Student: What is the target, and where is its binding site?

Tutor: It is a growth inhibitor protein from the Terrabacteria group. The site spans one face of a helix near the C-terminus, neighboring strands and loops, and the chain's tail. All structures and binding effects here are modeled estimates, with no experimental test behind them.

Student: Here is the target sequence: MFRPDLLSSRDVILVALPGHIPRRHEQQGNRPVIVIGLPWGEVRYPMLIVVPLTTQTGLWSRQNPSLYPCLEAGVGGLPQPSIVLLDQLRSIDPRRVLAYLGTLTPEQYIPIQSGLMQLCSQASIN

And here is the starting design, a 90-residue minibinder: SSRQFEKFLDTVDPNDTDNVVQVSALLTISLLYVLAAIAEARSNPGVSQETKQKIRDHKQALKEALEDQKSSKKIKAVVKTGKALARAMQ

Here is the predicted structure of the unmutated complex.
């Protein structure tokens, strides 16, 4: 039995995403994501903060590997090598969670933390 | 919310760096909070220069802790700078 309230950072889950990117995944309904954050403390509407994964690669992923880390097949229960889309970080309703796939080790999670830090560094304040 | 982030930071034992679940949660939640703080500072001209400096301090502490996640000194700096930022954003 799956318990969405037991999710934590580094978990890899299958979710039903609304929206249009990627459009064909929405028509099929399911996409793997990594849990980045959970609501802390008591919140009115608990949401999951996640980043989606894709098996599609290209120049965009090779030219910016810090923003688009690659996970090998088997990591986090993923059946194929997958690219983490850190620039598509988003909130989802926990009710959209369909399945638990696995959990990244702390070592496997380091590139994701580093990519988030890079996003923080690129967002300047004066 | 900033109050909720401060309460989360109160739960962290910065000396227990062998608790990798706690350290990973601290660093990830703090990164998400500083991203939100940056977004607020960019959209709200009322954010003071003192608050902007606290954002920079927390970013630097996070960078150093990510490079050495077993250092209790660096984890303590994340907690300290995070609390200072959370209080300034309240």
């Amino acid at each position: 039995m799956f318990r969405p309230d037991l999710l934590s950072s580094r978990d890899v889950i299958l979710v039903a995403l609304p929206g249009h990117i990627p459009r064909r995944h929405e028509q099929q309904g399911n996409r793997p994501v990594i849990v980045i954050g959970l609501p802390w403390g008591e919140v009115r509407y608990p949401m999951l903060i996640v980043v989606p994964l894709t098996t599609q690669t290209g120049l965009w992923s090779r030219q910016n590997p810090s923003l688009y880390p690659c996970l090998e097949a088997g990591v986090g229960g993923l059946p194929q090598p997958s690219i983490v889309l850190l620039d598509q970080l988003r909130s989802i309703d926990p009710r959209r969670v369909l399945a638990y796939l696995g959990t990244l080790t702390p070592e496997q999670y380091i590139p994701i933390q580093s990519g988030l830090m890079q996003l923080c560094s690129q967002a300047s304040i004066n | 919310s900033s109050r909720q982030f401060e309460k989360f930071l109160d739960t962290v034992d910065p000396n227990d760096t062998d608790n990798v679940v706690q350290v990973s949660a601290l660093l990830t939640i703090s990164l998400l909070y500083v991203l939100a703080a940056i977004a607020e500072a960019r959209s709200n001209p009322g954010v003071s220069q003192e608050t902007k400096q606290k954002i920079r301090d927390h970013k630097q502490a996070l960078k150093e802790a990510l490079e050495d996640q077993k250092s209790s000194k660096k984890i303590k700096a994340v907690v300290k700078t995070g609390k200072a930022l959370a209080r300034a954003m309240q």

Each step changes the best design so far, the template. How does I55P do?

Tutor: It ranks worse. Proline in the binder's third helix removes a backbone hydrogen-bond donor and may bend the helix. Neither design has a reliably predicted placement, so contacts cannot confirm this.

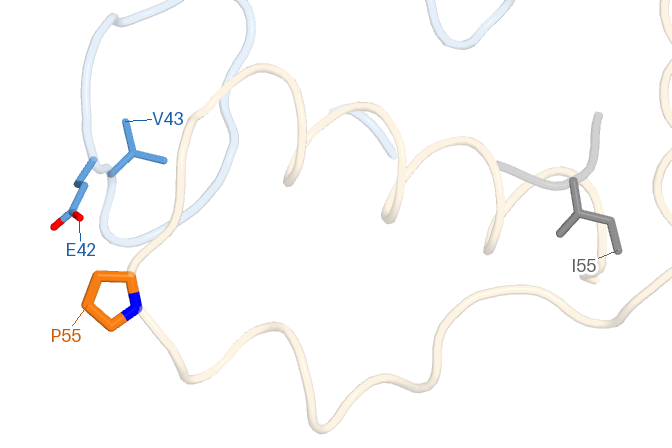
I55P near target E42 and V43, with the old binder laid onto the new pose, the old side chain gray, the new one orange and target residues blue. In every panel, a dashed line is a polar contact in that particular model; only those that persist from model to model count as bonds in the text.

Student: What about F5I+R42L?

Tutor: This also ranks worse than the start. The binder loses an aromatic ring in helix 1 and a positive charge in helix 2, but with no dependable pose, the cause stays open.

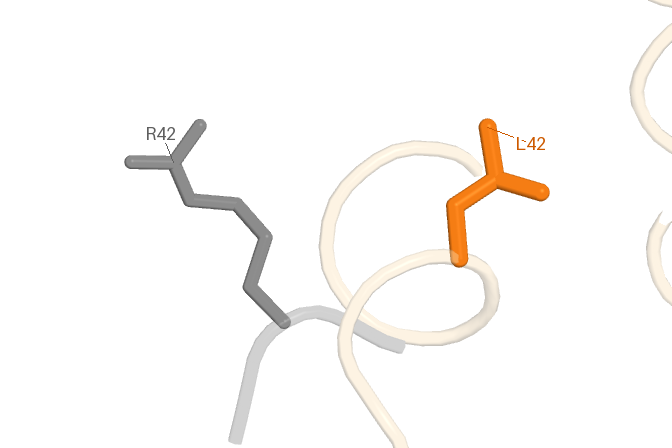
R42L, with the old binder laid onto the new pose and no target residue close enough to draw.

Student: And L31H+K52F?

Tutor: Again the variant ranks worse. Helix 2 trades a hydrophobic side chain for a polar one, and helix 3 trades a charge for a ring. Placement remains too uncertain to explain the result.

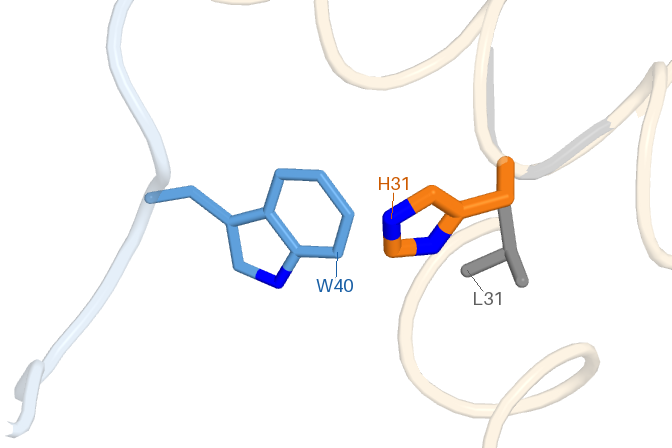
L31H near target W40, with the old binder laid onto the new pose.

Student: What does L35P do?

Tutor: It ranks worse, so the start remains the template. Proline probably disrupts helix 2, though there are no trustworthy contacts to compare.

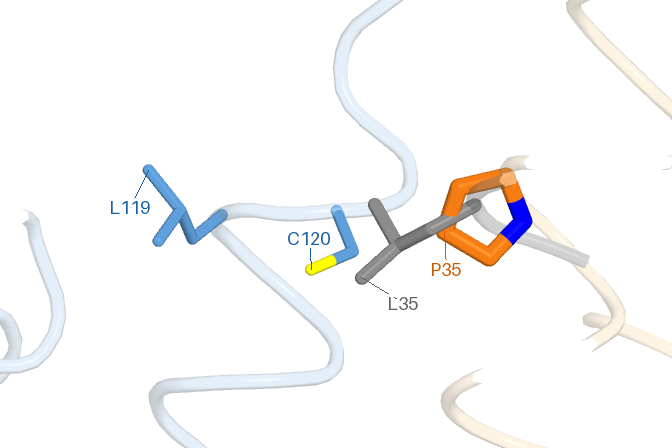
L35P with target L119 and C120.

Student: How does V21E fare?

Tutor: It ranks better and becomes the template. The binder now has a credible pose, with E21 on helix 2 forming a salt bridge to target R10. Valine cannot pair with that positive charge, so the acid plausibly helps position the helix.

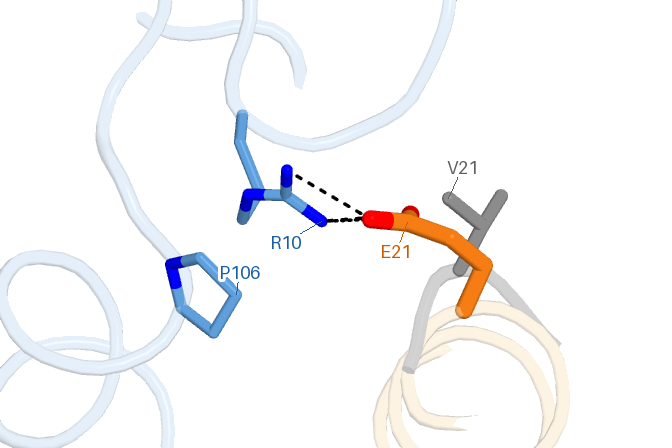
V21E with target R10 and P106.

Student: What happens with F8W+T28I?

Tutor: The pair ranks worse. In the template, binder F8 rests against target W40 and binder T28 against target I36; the variant has no reliable pose. Either larger side chain might crowd its partner, but their effects cannot be separated.

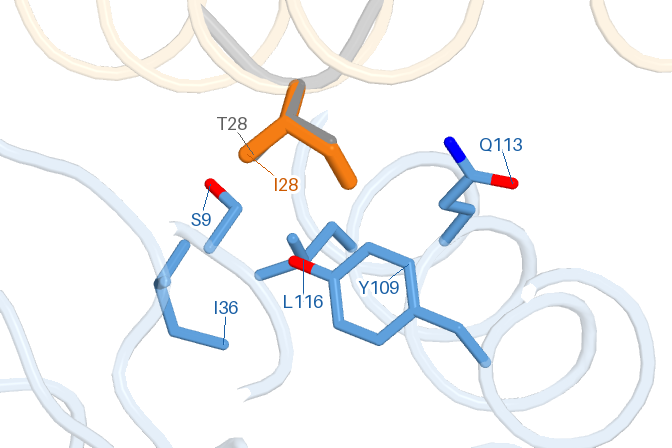
T28I with target S9, I36, Y109, Q113 and L116, the variant laid onto the earlier design's pose.

Student: And E21Y+R42T?

Tutor: That ranks worse, and the placement becomes uncertain. The binder gives up E21's salt bridge to target R10 and R42's hydrogen bond to the backbone of target S124. Removing polar anchors at both ends of helix 2 may be too costly for this template.

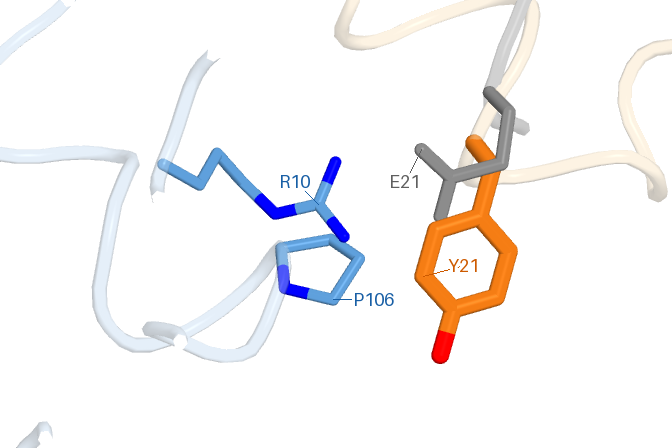
E21Y with target R10 and P106.

Student: How about L62Q+L66M?

Tutor: It ranks far worse. On the template's helix 3, L62 grazes target M117, while L66 lies against target Q113 and M117. A polar glutamine and a more flexible methionine might weaken this patch or the binder's own core. No dependable pose remains to tell us which.

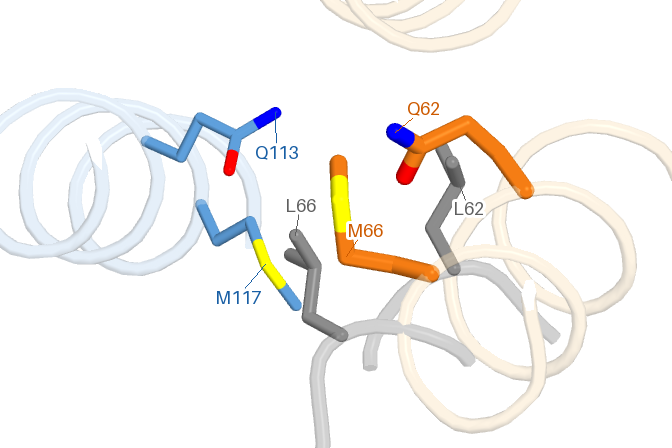
L66M and L62Q with target Q113 and M117.

Student: What comes of I29N?

Tutor: It ranks far better and is carried forward. This helix 2 position lies against target W40 with either side chain. Elsewhere, binder F5 now reaches W40, and binder T28 meets target Y109. The polar amide may suit the edge of the tryptophan ring and let the neighboring residues settle more closely.

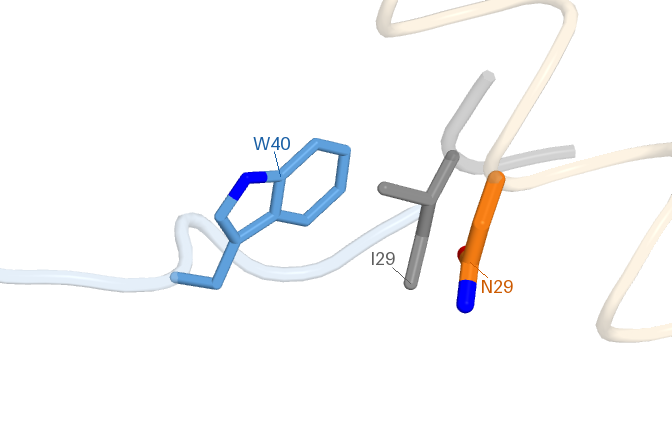
I29N with target W40.

Student: What about Q4T+E21W?

Tutor: This step ranks worse. The shorter T4 only brushes target W40, where Q4 makes fuller contact. Binder W21 leans on target R10 and P106 but cannot form the salt bridge. New contacts, including a hydrogen bond from binder S24 to R10, apparently fail to repay those losses.

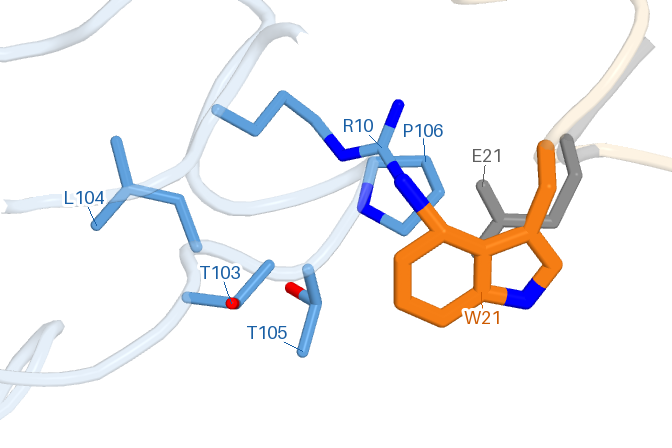
E21W with target R10, T103, L104, T105 and P106.

Student: And F8Y+L27I?

Tutor: Together they rank better, and both enter the template. Binder Y8 lightly touches target W40, whereas F8 has no steady contact by this stage. Binder I27 sits more fully against target Q113 than L27 does. Binder S24 also gains a hydrogen bond to Q113, and helix 3 rearranges its contacts around target M117. A closer fit at Q113 may contribute, but neither change is tested alone.

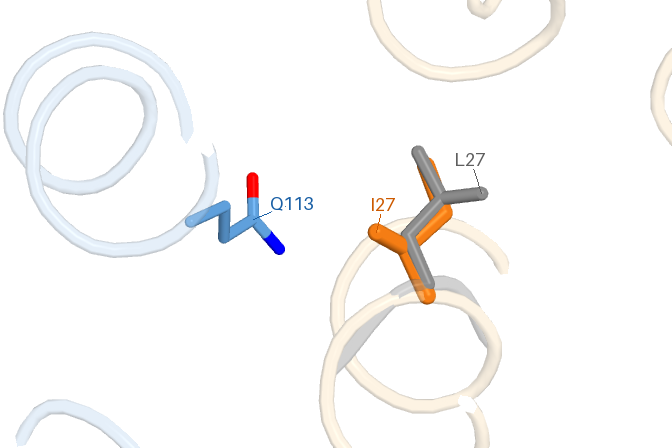
L27I with target Q113.

Student: How does Q4F+V20T compare?

Tutor: It ranks about the same, so the template stays. Binder F4 keeps the contact with target W40 and adds G41, while binder T20 has less contact with target P106 than valine does. A gain and a loss may cancel.

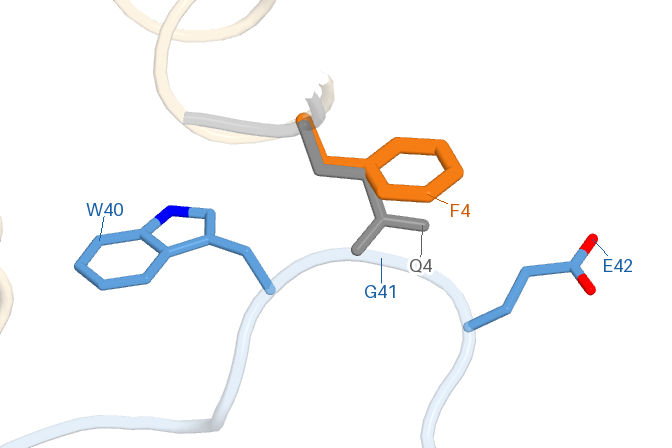
Q4F with target W40, G41 and E42.

Student: What does A25D+V34L do?

Tutor: This pair ranks better and is kept. Both lie on helix 2. A25 has no steady target contact, but D25 forms a salt bridge with target R10, joining binder E21. L34 touches target C120, as V34 does. Binder L66 also regains target M117, while binder I38 loses target A123. The extra charge pair is an appealing explanation, though the leucine may contribute too.

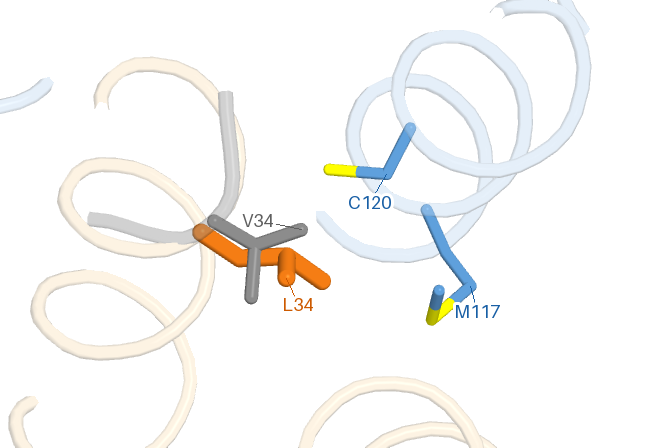
V34L with target M117 and C120.

Student: Then what about L34M?

Tutor: The ranking is essentially unchanged, and leucine stays. Both side chains meet target C120, although the variant loses the contact between binder L66 and target M117. Position 34 seems to accept either hydrophobic shape.

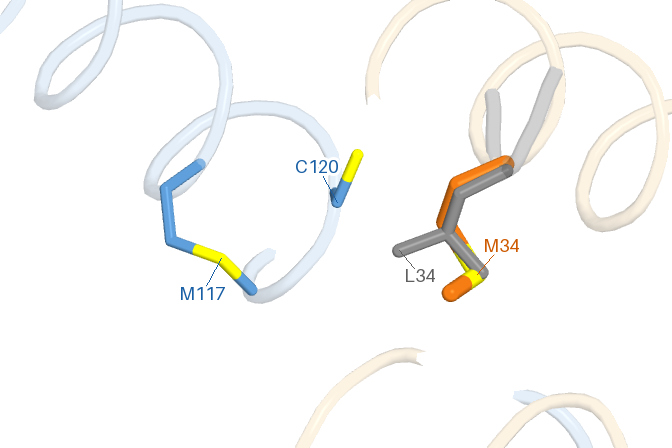
L34M with target M117 and C120.

Student: And L35I+K59M?

Tutor: It comes out about level and is not kept. Binder I35 retains target C120 but loses leucine's contact with L119. On helix 3, M59 spreads over target M117, C120 and S121, giving up lysine's hydrogen bond to the C120 backbone. The added packing may just offset the losses.

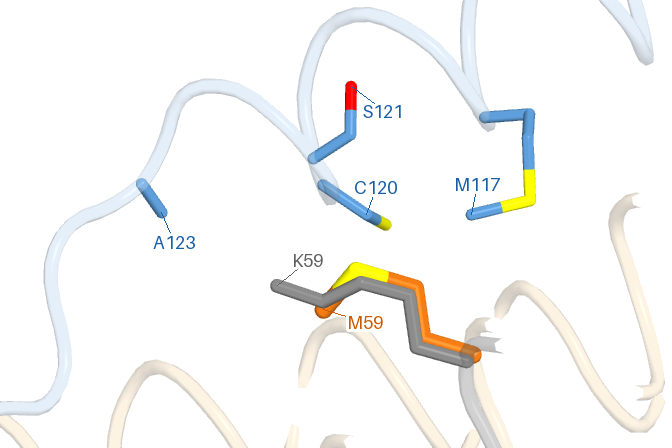
K59M with target M117, C120, S121 and A123.

Student: How does E21Y+L62T fare?

Tutor: It ranks better and becomes the template. Binder Y21 exchanges the salt bridge to target R10 for packing against target P106, and binder T62 meets target M117 more fully than L62. Some other contacts disappear, including binder L32's with target I49. Unlike in the earlier E21Y step, binder D25 is there to pair with R10, which may free position 21 to set a ring against proline. The accompanying change differs too, so that remains an inference.

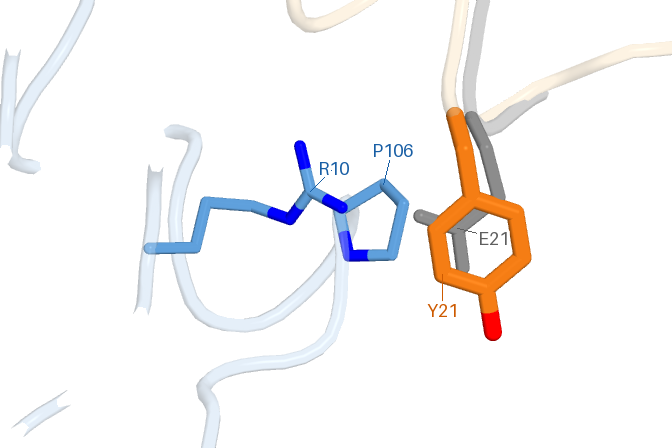
E21Y with target R10 and P106.

Student: What happens with I27T+L31K?

Tutor: The design ranks far worse, with no reliable placement. In the template, I27 only skims target Q113, but L31 nestles among target Q113, L116 and M117. Burying a lysine in that largely hydrophobic patch is the likely problem, though threonine could also weaken helix 2.

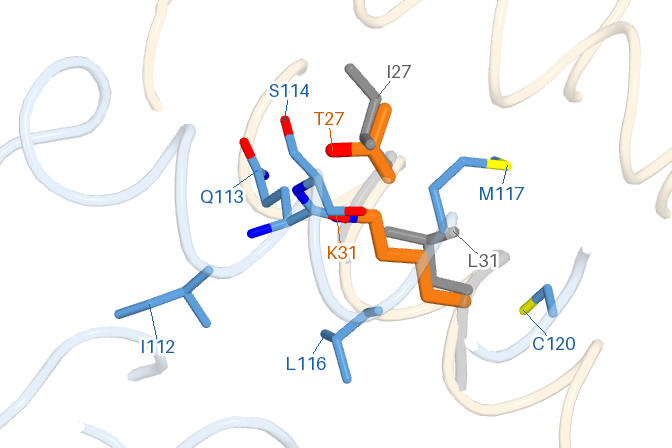
L31K and I27T with target I112, Q113, S114, L116, M117 and C120, the variant laid onto the earlier design's pose.

Student: And L32W+R42I?

Tutor: This ranks far worse as well. Binder L32 rests on target I36; W32 instead reaches target P39, W40, I49 and L89 and hydrogen-bonds to the backbone of target L38. Binder I42 only grazes the target's tail, losing arginine's bond to the S124 backbone. Hydrogen bonds from binder Q4 to target E42 and from binder N29 to target W40 also vanish. The bulky ring may displace its neighbors, or the missing arginine may matter more.

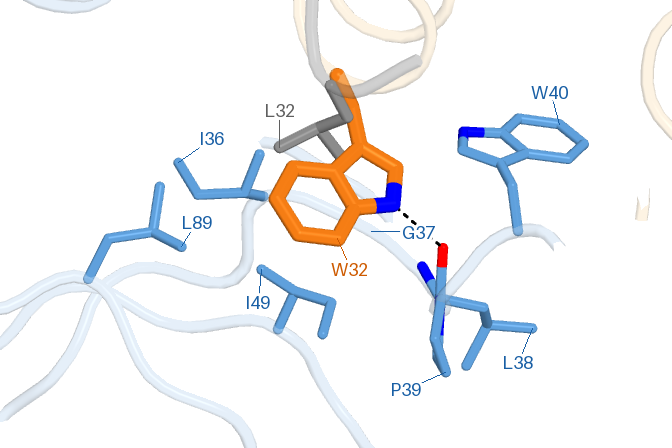
L32W with target I36, G37, L38, P39, W40, I49 and L89.

Student: Which design is best overall?

Tutor: The one carrying F8Y+V21Y+A25D+L27I+I29N+V34L+L62T. It ranks far better than the start, and its interface is predicted with confidence. Its sequence is: SSRQFEKYLDTVDPNDTDNVYQVSDLITNSLLYLLAAIAEARSNPGVSQETKQKIRDHKQATKEALEDQKSSKKIKAVVKTGKALARAMQ

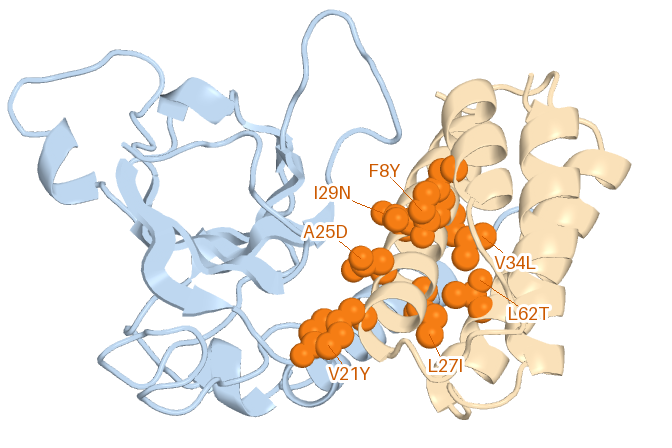
The whole final complex, with the target pale blue, the binder pale orange and side chains that differ from the start as orange spheres.

Student: So what does this target want from a binder?

Tutor: The predictions favor a hydrophobic center on helix 2: L31 against target Q113, L116 and M117, L32 against target I36, and L35 against target L119 and C120. Helix 3 supports it, with T62 and K63 on target M117 and L66 on target Q113. Binder Q4, F5, Y8 and Y33 gather around target W40, where asparagine at binder position 29 is strongly preferred to isoleucine.

Around that center, they favor specific polar partners: an acid for target R10, supplied by D25 while Y21 covers target P106; the small hydroxyl side chains S24 and T28 for target Q113; and the long, basic R42 and K52 for the backbone of the target's tail.

They argue against prolines within the helices and against leaving target R10 without an acid. Paired changes also suggest avoiding polar or charged residues at binder position 31, great bulk at 32, and loss of the binder's R42.